Substitutions in a nanobody against a Chloroflexota universal stress protein

A phenylalanine at the end of a strand, flanked by helices and loops rich in acidic residues, marks this site on the universal stress protein of a Chloroflexota bacterium. Every structure and binding outcome here comes from computation, not experiment.

Target sequence: MFKRILVCLDGSSLAEQILPYVTEQAKQFNSKVVLLQVITRSDAIIASMTATGDPLMMSSQVSFEKIESESEETKAYLSRIAKQMEDAGLDVEHVAIFDPLPGPAIVDHASENKVDLIAIATHGRSGLRRAISGSVADHVIRESHLPILLIRPRE

Starting nanobody: QVQLVETGGGLVQAGGSLRLSCAASGNISRIKLMGWFRQAPGKQRELVAAIHKRGAAVYADSVKGRFTISRDNTKGSVYLQMNSLKPEDTAVYYCAAANLYFGPSDFDYWGRGTQVTVSS

Modelled complex:
Amino acid sequence: MFKRILVCLDGSSLAEQILPYVTEQAKQFNSKVVLLQVITRSDAIIASMTATGDPLMMSSQVSFEKIESESEETKAYLSRIAKQMEDAGLDVEHVAIFDPLPGPAIVDHASENKVDLIAIATHGRSGLRRAISGSVADHVIRESHLPILLIRPRE
Amino acid sequence: QVQLVETGGGLVQAGGSLRLSCAASGNISRIKLMGWFRQAPGKQRELVAAIHKRGAAVYADSVKGRFTISRDNTKGSVYLQMNSLKPEDTAVYYCAAANLYFGPSDFDYWGRGTQVTVSS
Repeated sequence: MFKRILVCLDGSSLAEQILPYVTEQAKQFNSKVVLLQVITRSDAIIASMTATGDPLMMSSQVSFEKIESESEETKAYLSRIAKQMEDAGLDVEHVAIFDPLPGPAIVDHASENKVDLIAIATHGRSGLRRAISGSVADHVIRESHLPILLIRPRE
Repeated sequence: QVQLVETGGGLVQAGGSLRLSCAASGNISRIKLMGWFRQAPGKQRELVAAIHKRGAAVYADSVKGRFTISRDNTKGSVYLQMNSLKPEDTAVYYCAAANLYFGPSDFDYWGRGTQVTVSS
């Protein structure tokens, strides 16, 4: 039970509030921890996903150089968190995934990698802050068919 | 394993167009990202364009507005329409695919490449 925990991070201190809970859970169950951040940067990608049926190619092309820069920052961030948890005795891996839809990306990754617990820190309303949005958490809850460790971070 | 086969390279005059095709075969169900890299003589391999299975596409700044990437998930194919070609576009073009990651070091599968030569 709980052999692989998928932890959803977004680089914010709000999302990181899940980490003490994950640490205790992983110690008790001798779990592997998988740190995940979904890279969805570019207003053009987000607009295409939420637009009234317009294709992603409509009027904008997303710069690879911008996404590549974000990917390198994300990998470095996740590596730093993974190292801290490894130093505390945990078995940790990390992954950065480019996907225009964070909810489906989390669910797909969990299904494809034998994840048996998903851990999310999220707040109950959508915002422009760097926390996992409530709509992403709602999608994961509805579609993953997995146990969810959910916290509402303190601002 | 996944095999990638490129077609459509060749010689074209500046201002002309070419369409590259890449067919993926094998265990392709987990491929999230497909794309094109290029390498000119004496230069590093660079991304040209990539497209997610959900349709989001990214482009190198040097080709935005001239190149269009598209994907047929049913056939497991990816295409690169190259318009307004310049001599600077001369390179070997490689098809690449990734399960989850983004960036040159994150692509899991590579084709053998196809030569594109743009003459002035």

Numbering is sequential along each chain and follows no antibody scheme. Initially, that phenylalanine, target Phe98, touches binder Leu33, His52 and Phe102, one from each complementarity-determining region (CDR). Each mutant is made from, and compared with, the best design so far, called the working design.

1. Phe102 to Gly in CDR3 probably impairs binding. The ring lies against target Phe64, Ile67 and Phe98, whereas glycine makes a backbone hydrogen bond to target Ser71. Binder Tyr101 gains a backbone bond with target Phe98, and binder Pro104 meets target Phe64 and Glu68, but in this loop these gains apparently do not replace the ring.

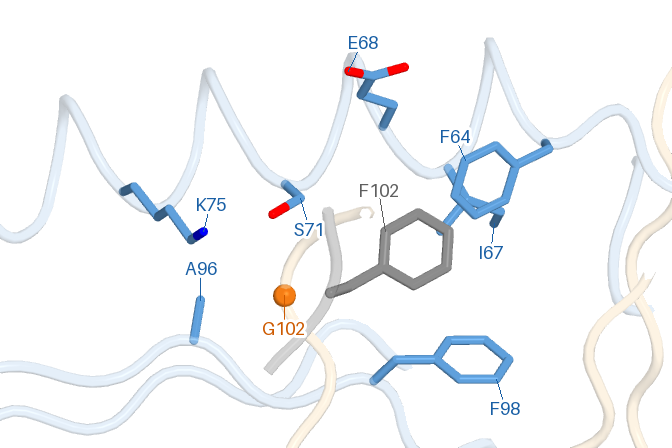
Phe102 to Gly, with the old side chain gray, the new residue orange, and target residues including Phe64, Ile67 and Phe98 blue. The close-ups each come from a single predicted structure, whose polar contacts are dashed; the text follows the consensus of the predictions, so the two can differ.

2. With Arg54 to Asn, Ala56 to Phe and Val58 to Tyr in CDR2, plus Tyr101 to Phe in CDR3, affinity is estimated to be far lower than the working design's. Arg54 had formed salt bridges with target Asp99 and Asp108, Ala56 had touched target Pro100, and Val58 target Val62 and Phe64. The mutant cannot be placed reliably, so lost charge pairing and crowding are only possible causes.

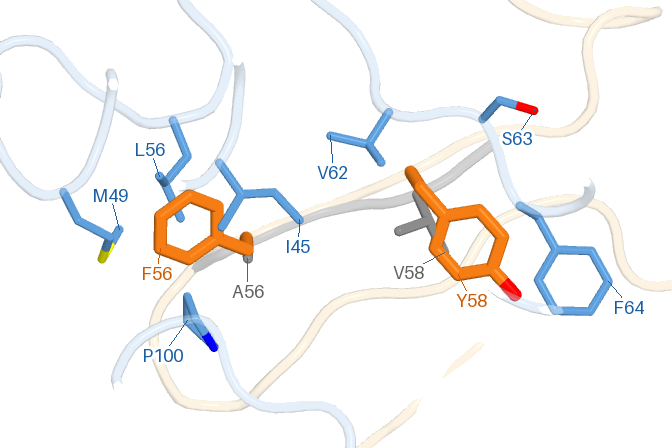
Val58 to Tyr and Ala56 to Phe, overlaid on the earlier pose, near target Val62, Phe64 and Pro100.

3. If Val58 to Ile, Tyr59 to His, Tyr101 to Thr and Ser105 to Ile were made, binding would probably be severely compromised. In the working design, CDR2 residues Val58 and Tyr59 run along target Gln61 to Phe64, while the two CDR3 residues contribute little contact. No dependable pose emerges, and no single substitution can be blamed.

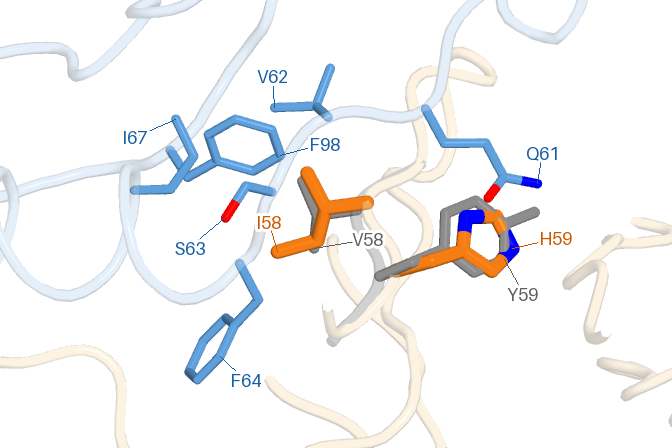
Val58 to Ile and Tyr59 to His, overlaid on the earlier pose, beside target Gln61, Val62 and Phe64.

4. Arg30 to Tyr, Ala57 to Tyr, Tyr59 to His and Tyr101 to Thr, spanning all three CDRs, make for a much worse predicted binder. Of the original residues, only Tyr59 does more than graze the target. The last two substitutions recur from mutant 3, but neither is isolated, and the pose is again uncertain.

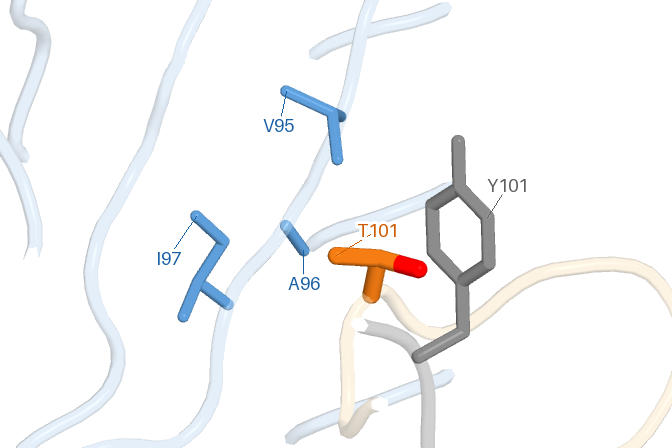
Tyr101 to Thr beside target Val95, Ala96 and Ile97.

5. Gly103 to Thr in CDR3 is expected to leave binding about as it is. Glycine brushes target Phe64, and threonine only skims the target helix from Glu68 to Lys75, while binder Tyr101 settles against target Ala96. The starting nanobody remains the working design.

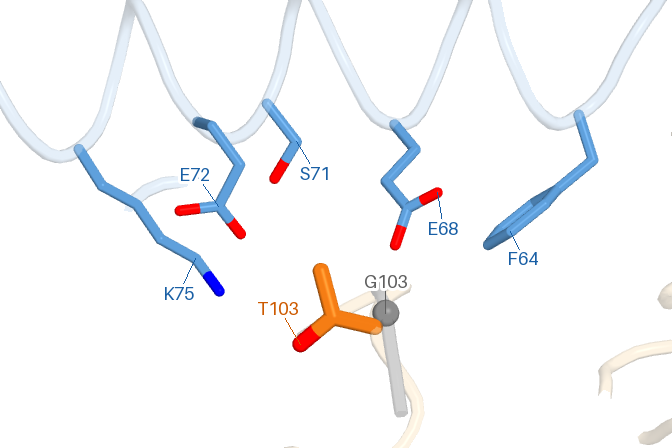
Gly103 to Thr near target Phe64, Glu68, Ser71 and Lys75.

6. Tyr101 to Gln probably weakens binding. The tyrosine has only a glancing contact with target Ala96, and the mutant has no trustworthy pose, so the contacts do not explain the loss.

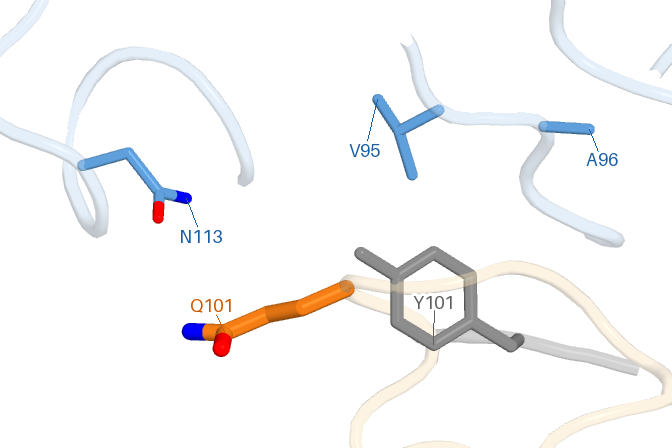
Tyr101 to Gln, overlaid on the earlier pose, near target Val95, Ala96 and Asn113.

7. The Tyr101 to Trp mutant's affinity is estimated to be close to the working design's. The larger ring reaches target Phe64, Ile67 and Phe98. Binder Phe102 already covers that hydrophobic patch in the working design, which may be why little changes. The substitution is not kept.

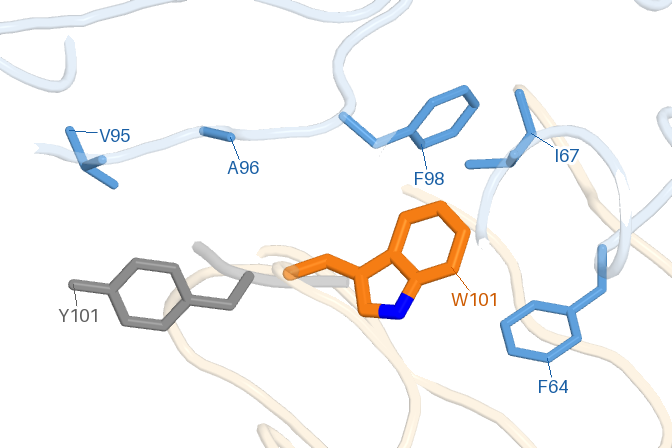
Tyr101 to Trp with target Phe64, Ile67, Ala96 and Phe98.

8. If Tyr101 to Gln, Phe102 to Gly, Gly103 to Thr and Phe107 to Met were made together, binding would probably be greatly improved. Gln101 now lies against target Val95, Ile97 and His109, Gly102 forms a backbone-to-backbone hydrogen bond with target Phe98, and Thr103 meets target Ser71. Binder Pro104 moves onto target Phe64, binder Leu100 leaves target Ile97, and position 107 still makes no steady contact. Three of these substitutions are neutral or harmful alone, suggesting that CDR3 rearranges cooperatively, though the share of Met107 is unknown. This becomes the working design.

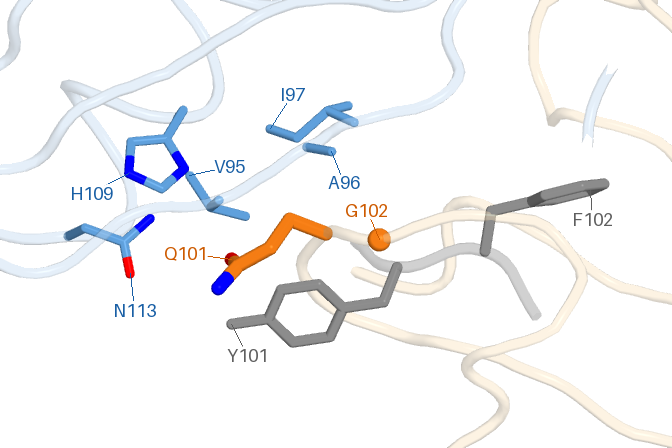
Tyr101 to Gln and Phe102 to Gly, with the parent overlaid on the mutant's pose, near target Val95, Ile97 and His109.

9. Arg30 to Pro in CDR1 makes for an essentially unchanged binder in the model. Its contact with target Glu112 disappears, as do two hydrogen bonds elsewhere. Binder Leu100 reaches that glutamate and binder Val58 reaches target Ile67, perhaps compensating. Arg30 stays.

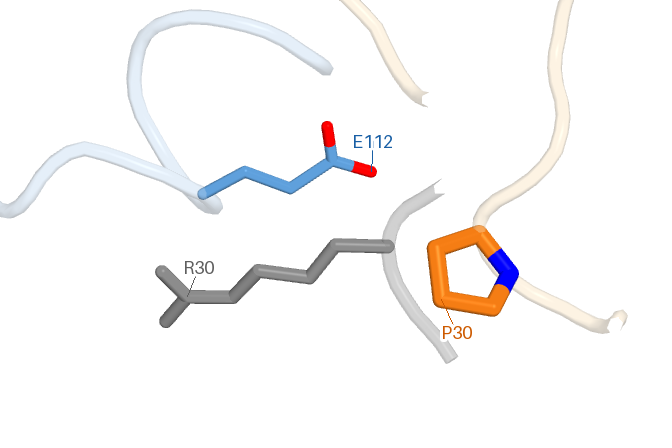
Arg30 to Pro beside target Glu112.

10. The predicted effect of Arg54 to His, Ala56 to Glu, Tyr59 to Trp and Ser105 to Leu is to weaken binding sharply. The substitutions remove the arginine that pairs with target Asp99 and Asp108 and the hydroxyl that bonds to target Glu68, and add an acid near an acidic surface. Any of these could matter, but the pose is unresolved.

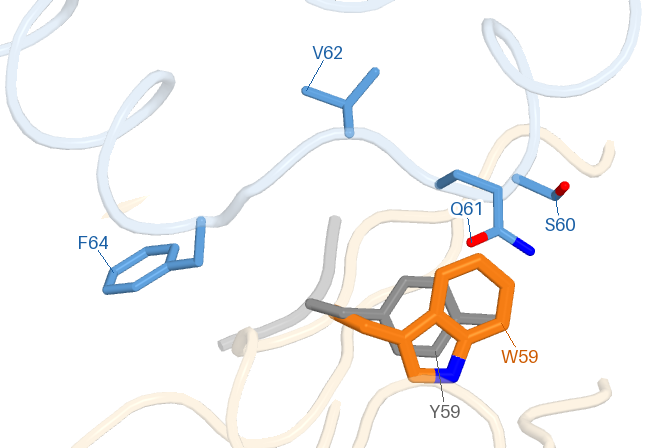
Tyr59 to Trp beside target Gln61, Val62 and Phe64.

11. Tyr59 to Lys probably impairs binding. Lysine keeps the backbone hydrogen bonds with target Val62 and Phe64, still rests on target Gln61, and even adds a hydrogen bond to it. The contacts leave this result unexplained.

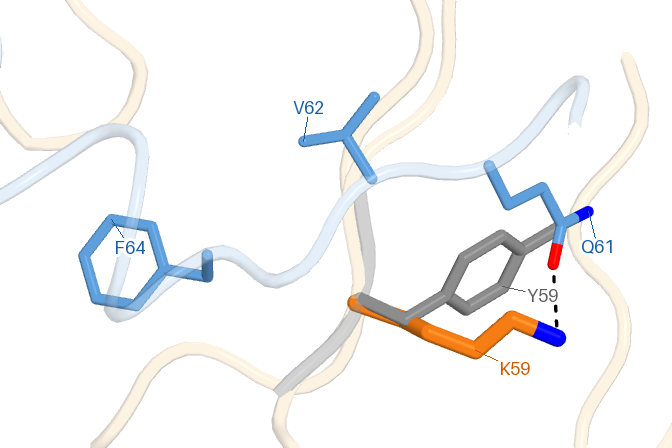
Tyr59 to Lys with target Gln61, Val62 and Phe64.

12. The Leu100 to Arg mutant's affinity is estimated to be higher than the working design's. Neither side chain at this CDR3 position touches the target steadily. However, binder Lys53 gains a salt bridge with target Asp108, binder Val58 meets target Ile67, and binder Gln101 bonds to the backbone of target Ala105. The benefit may be indirect, or reflect added positive charge near an acidic site. Arg100 is carried forward.

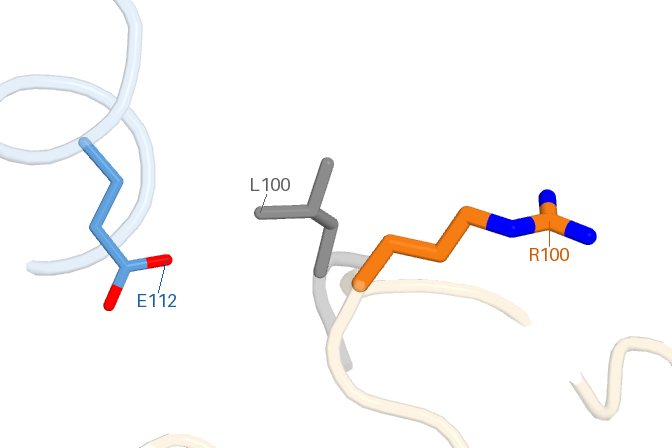
Leu100 to Arg near target Glu112.

13. If His52 to Tyr, Gly102 to Lys, Pro104 to Phe and Ser105 to Asp were made, binding would probably be badly compromised. The pose shifts. In CDR2, Tyr52 keeps target Phe98 but loses target Asp99 and Pro100. Lys102 touches target Val95 without the backbone bond to Phe98, and Asp105 replaces a hydrogen bond to target Glu68 with a like charge. Phe104 covers the same patch as proline did, so the lost polar contacts are plausible causes.

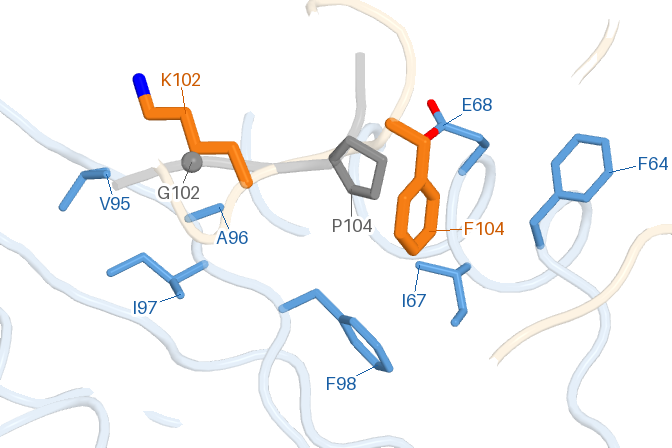
Pro104 to Phe and Gly102 to Lys with target Phe64, Ile67, Val95 and Phe98.

14. Gly55 to His, Ala56 to Gly, Gly102 to Pro and Thr103 to Met make for a far poorer predicted binder, with no reliable pose. Ala56 had touched target Arg41, Phe98 and Pro100, and Thr103 target Ser71 and Ala96. Proline restricts the backbone and lacks an amide hydrogen, so it may disrupt pairing with target Phe98, although its effect is not isolated.

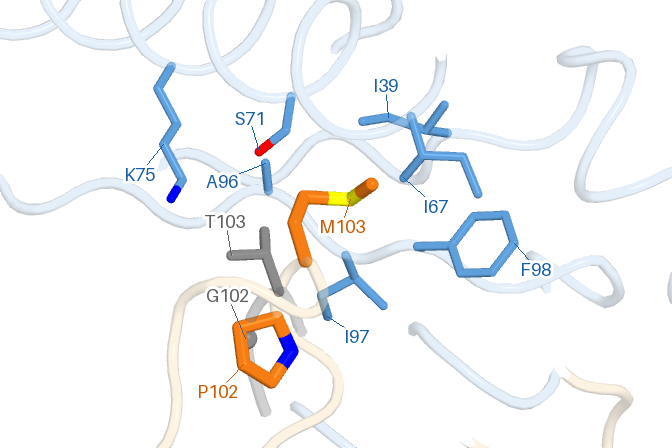
Thr103 to Met and Gly102 to Pro near target Ser71, Ala96 and Phe98.

15. Tyr59 to Arg is expected to leave binding much as it is. Arginine preserves the contact with target Gln61 and the backbone bonds to target Val62 and Phe64, while neighbouring contacts reshuffle. Positive charge alone therefore seems not to explain the lysine result, though the backgrounds differ. Tyr59 stays.

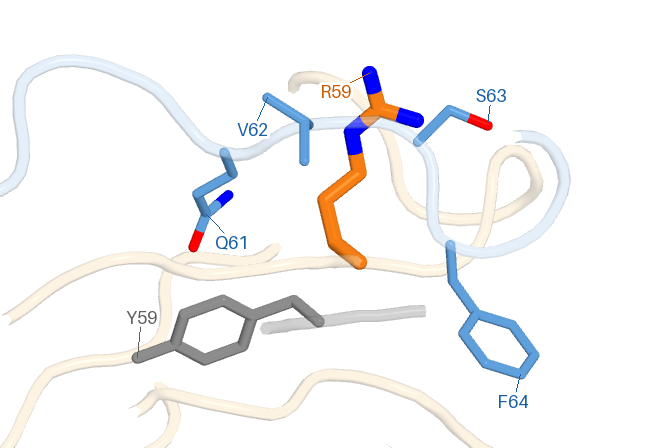
Tyr59 to Arg beside target Gln61, Val62, Ser63 and Phe64.

16. His52 to Lys probably impairs binding severely. Histidine fits against target Phe98, Asp99 and Pro100 and hydrogen-bonds to Asp99, whereas lysine only bonds to the Phe98 backbone. Binder Leu33, Lys53 and Arg54 also lose contacts, suggesting that the compact ring organizes this region as a flexible cation cannot.

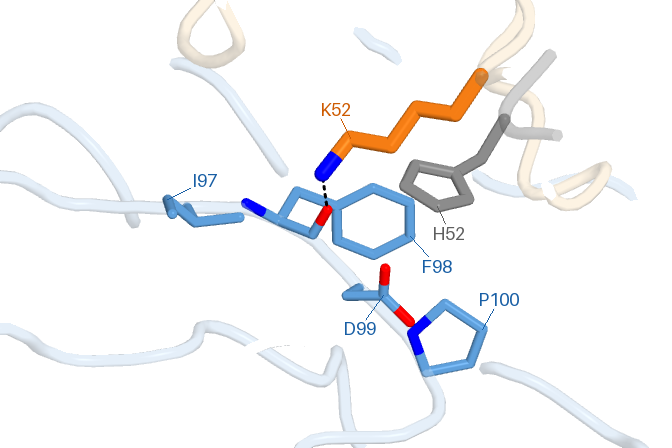
His52 to Lys with target Ile97, Phe98, Asp99 and Pro100.

The best design overall is mutant 12, predicted to bind far better than the start, with a confidently modelled interface. It carries Leu100 to Arg, Tyr101 to Gln, Phe102 to Gly, Gly103 to Thr and Phe107 to Met.

Final nanobody: QVQLVETGGGLVQAGGSLRLSCAASGNISRIKLMGWFRQAPGKQRELVAAIHKRGAAVYADSVKGRFTISRDNTKGSVYLQMNSLKPEDTAVYYCAAANRQGTPSDMDYWGRGTQVTVSS

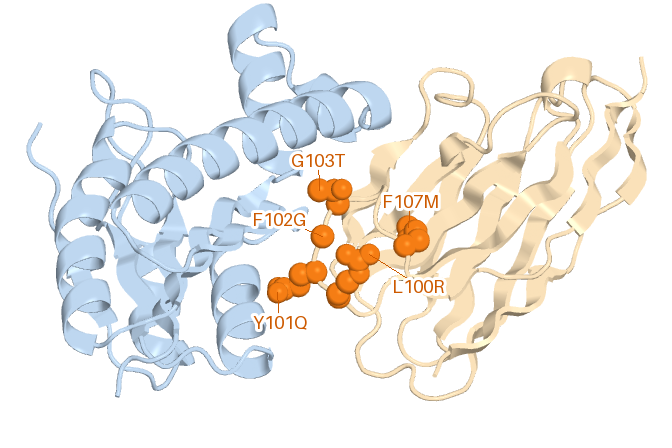
The final complex, with the target pale blue, the binder pale orange and the substituted side chains as orange spheres.

The predictions favor a binder that covers the hydrophobic patch of target Phe64, Ile67 and Phe98 with nonpolar side chains, here Leu33, Leu47, Val58 and Pro104. In CDR2 they favor histidine at 52 and backbone pairing at 59, where tyrosine or arginine serves. In CDR3 they favor polar Gln101, minimal Gly102 and Thr103 as a set, introduced along with Met107. Basic residues suit the acidic rim: binder Lys32, Lys53 and Arg54 engage target Glu112, Asp108 and Asp99, and Arg100 helps without steady contact.

The predictions disfavor lysine at binder position 52 or 59, and Gln101 or Gly102 introduced alone. Less certainly, because these substitutions occur only in groups, they argue against removing Arg54, adding bulk at 56 or 58, and placing acids at 56 or 105.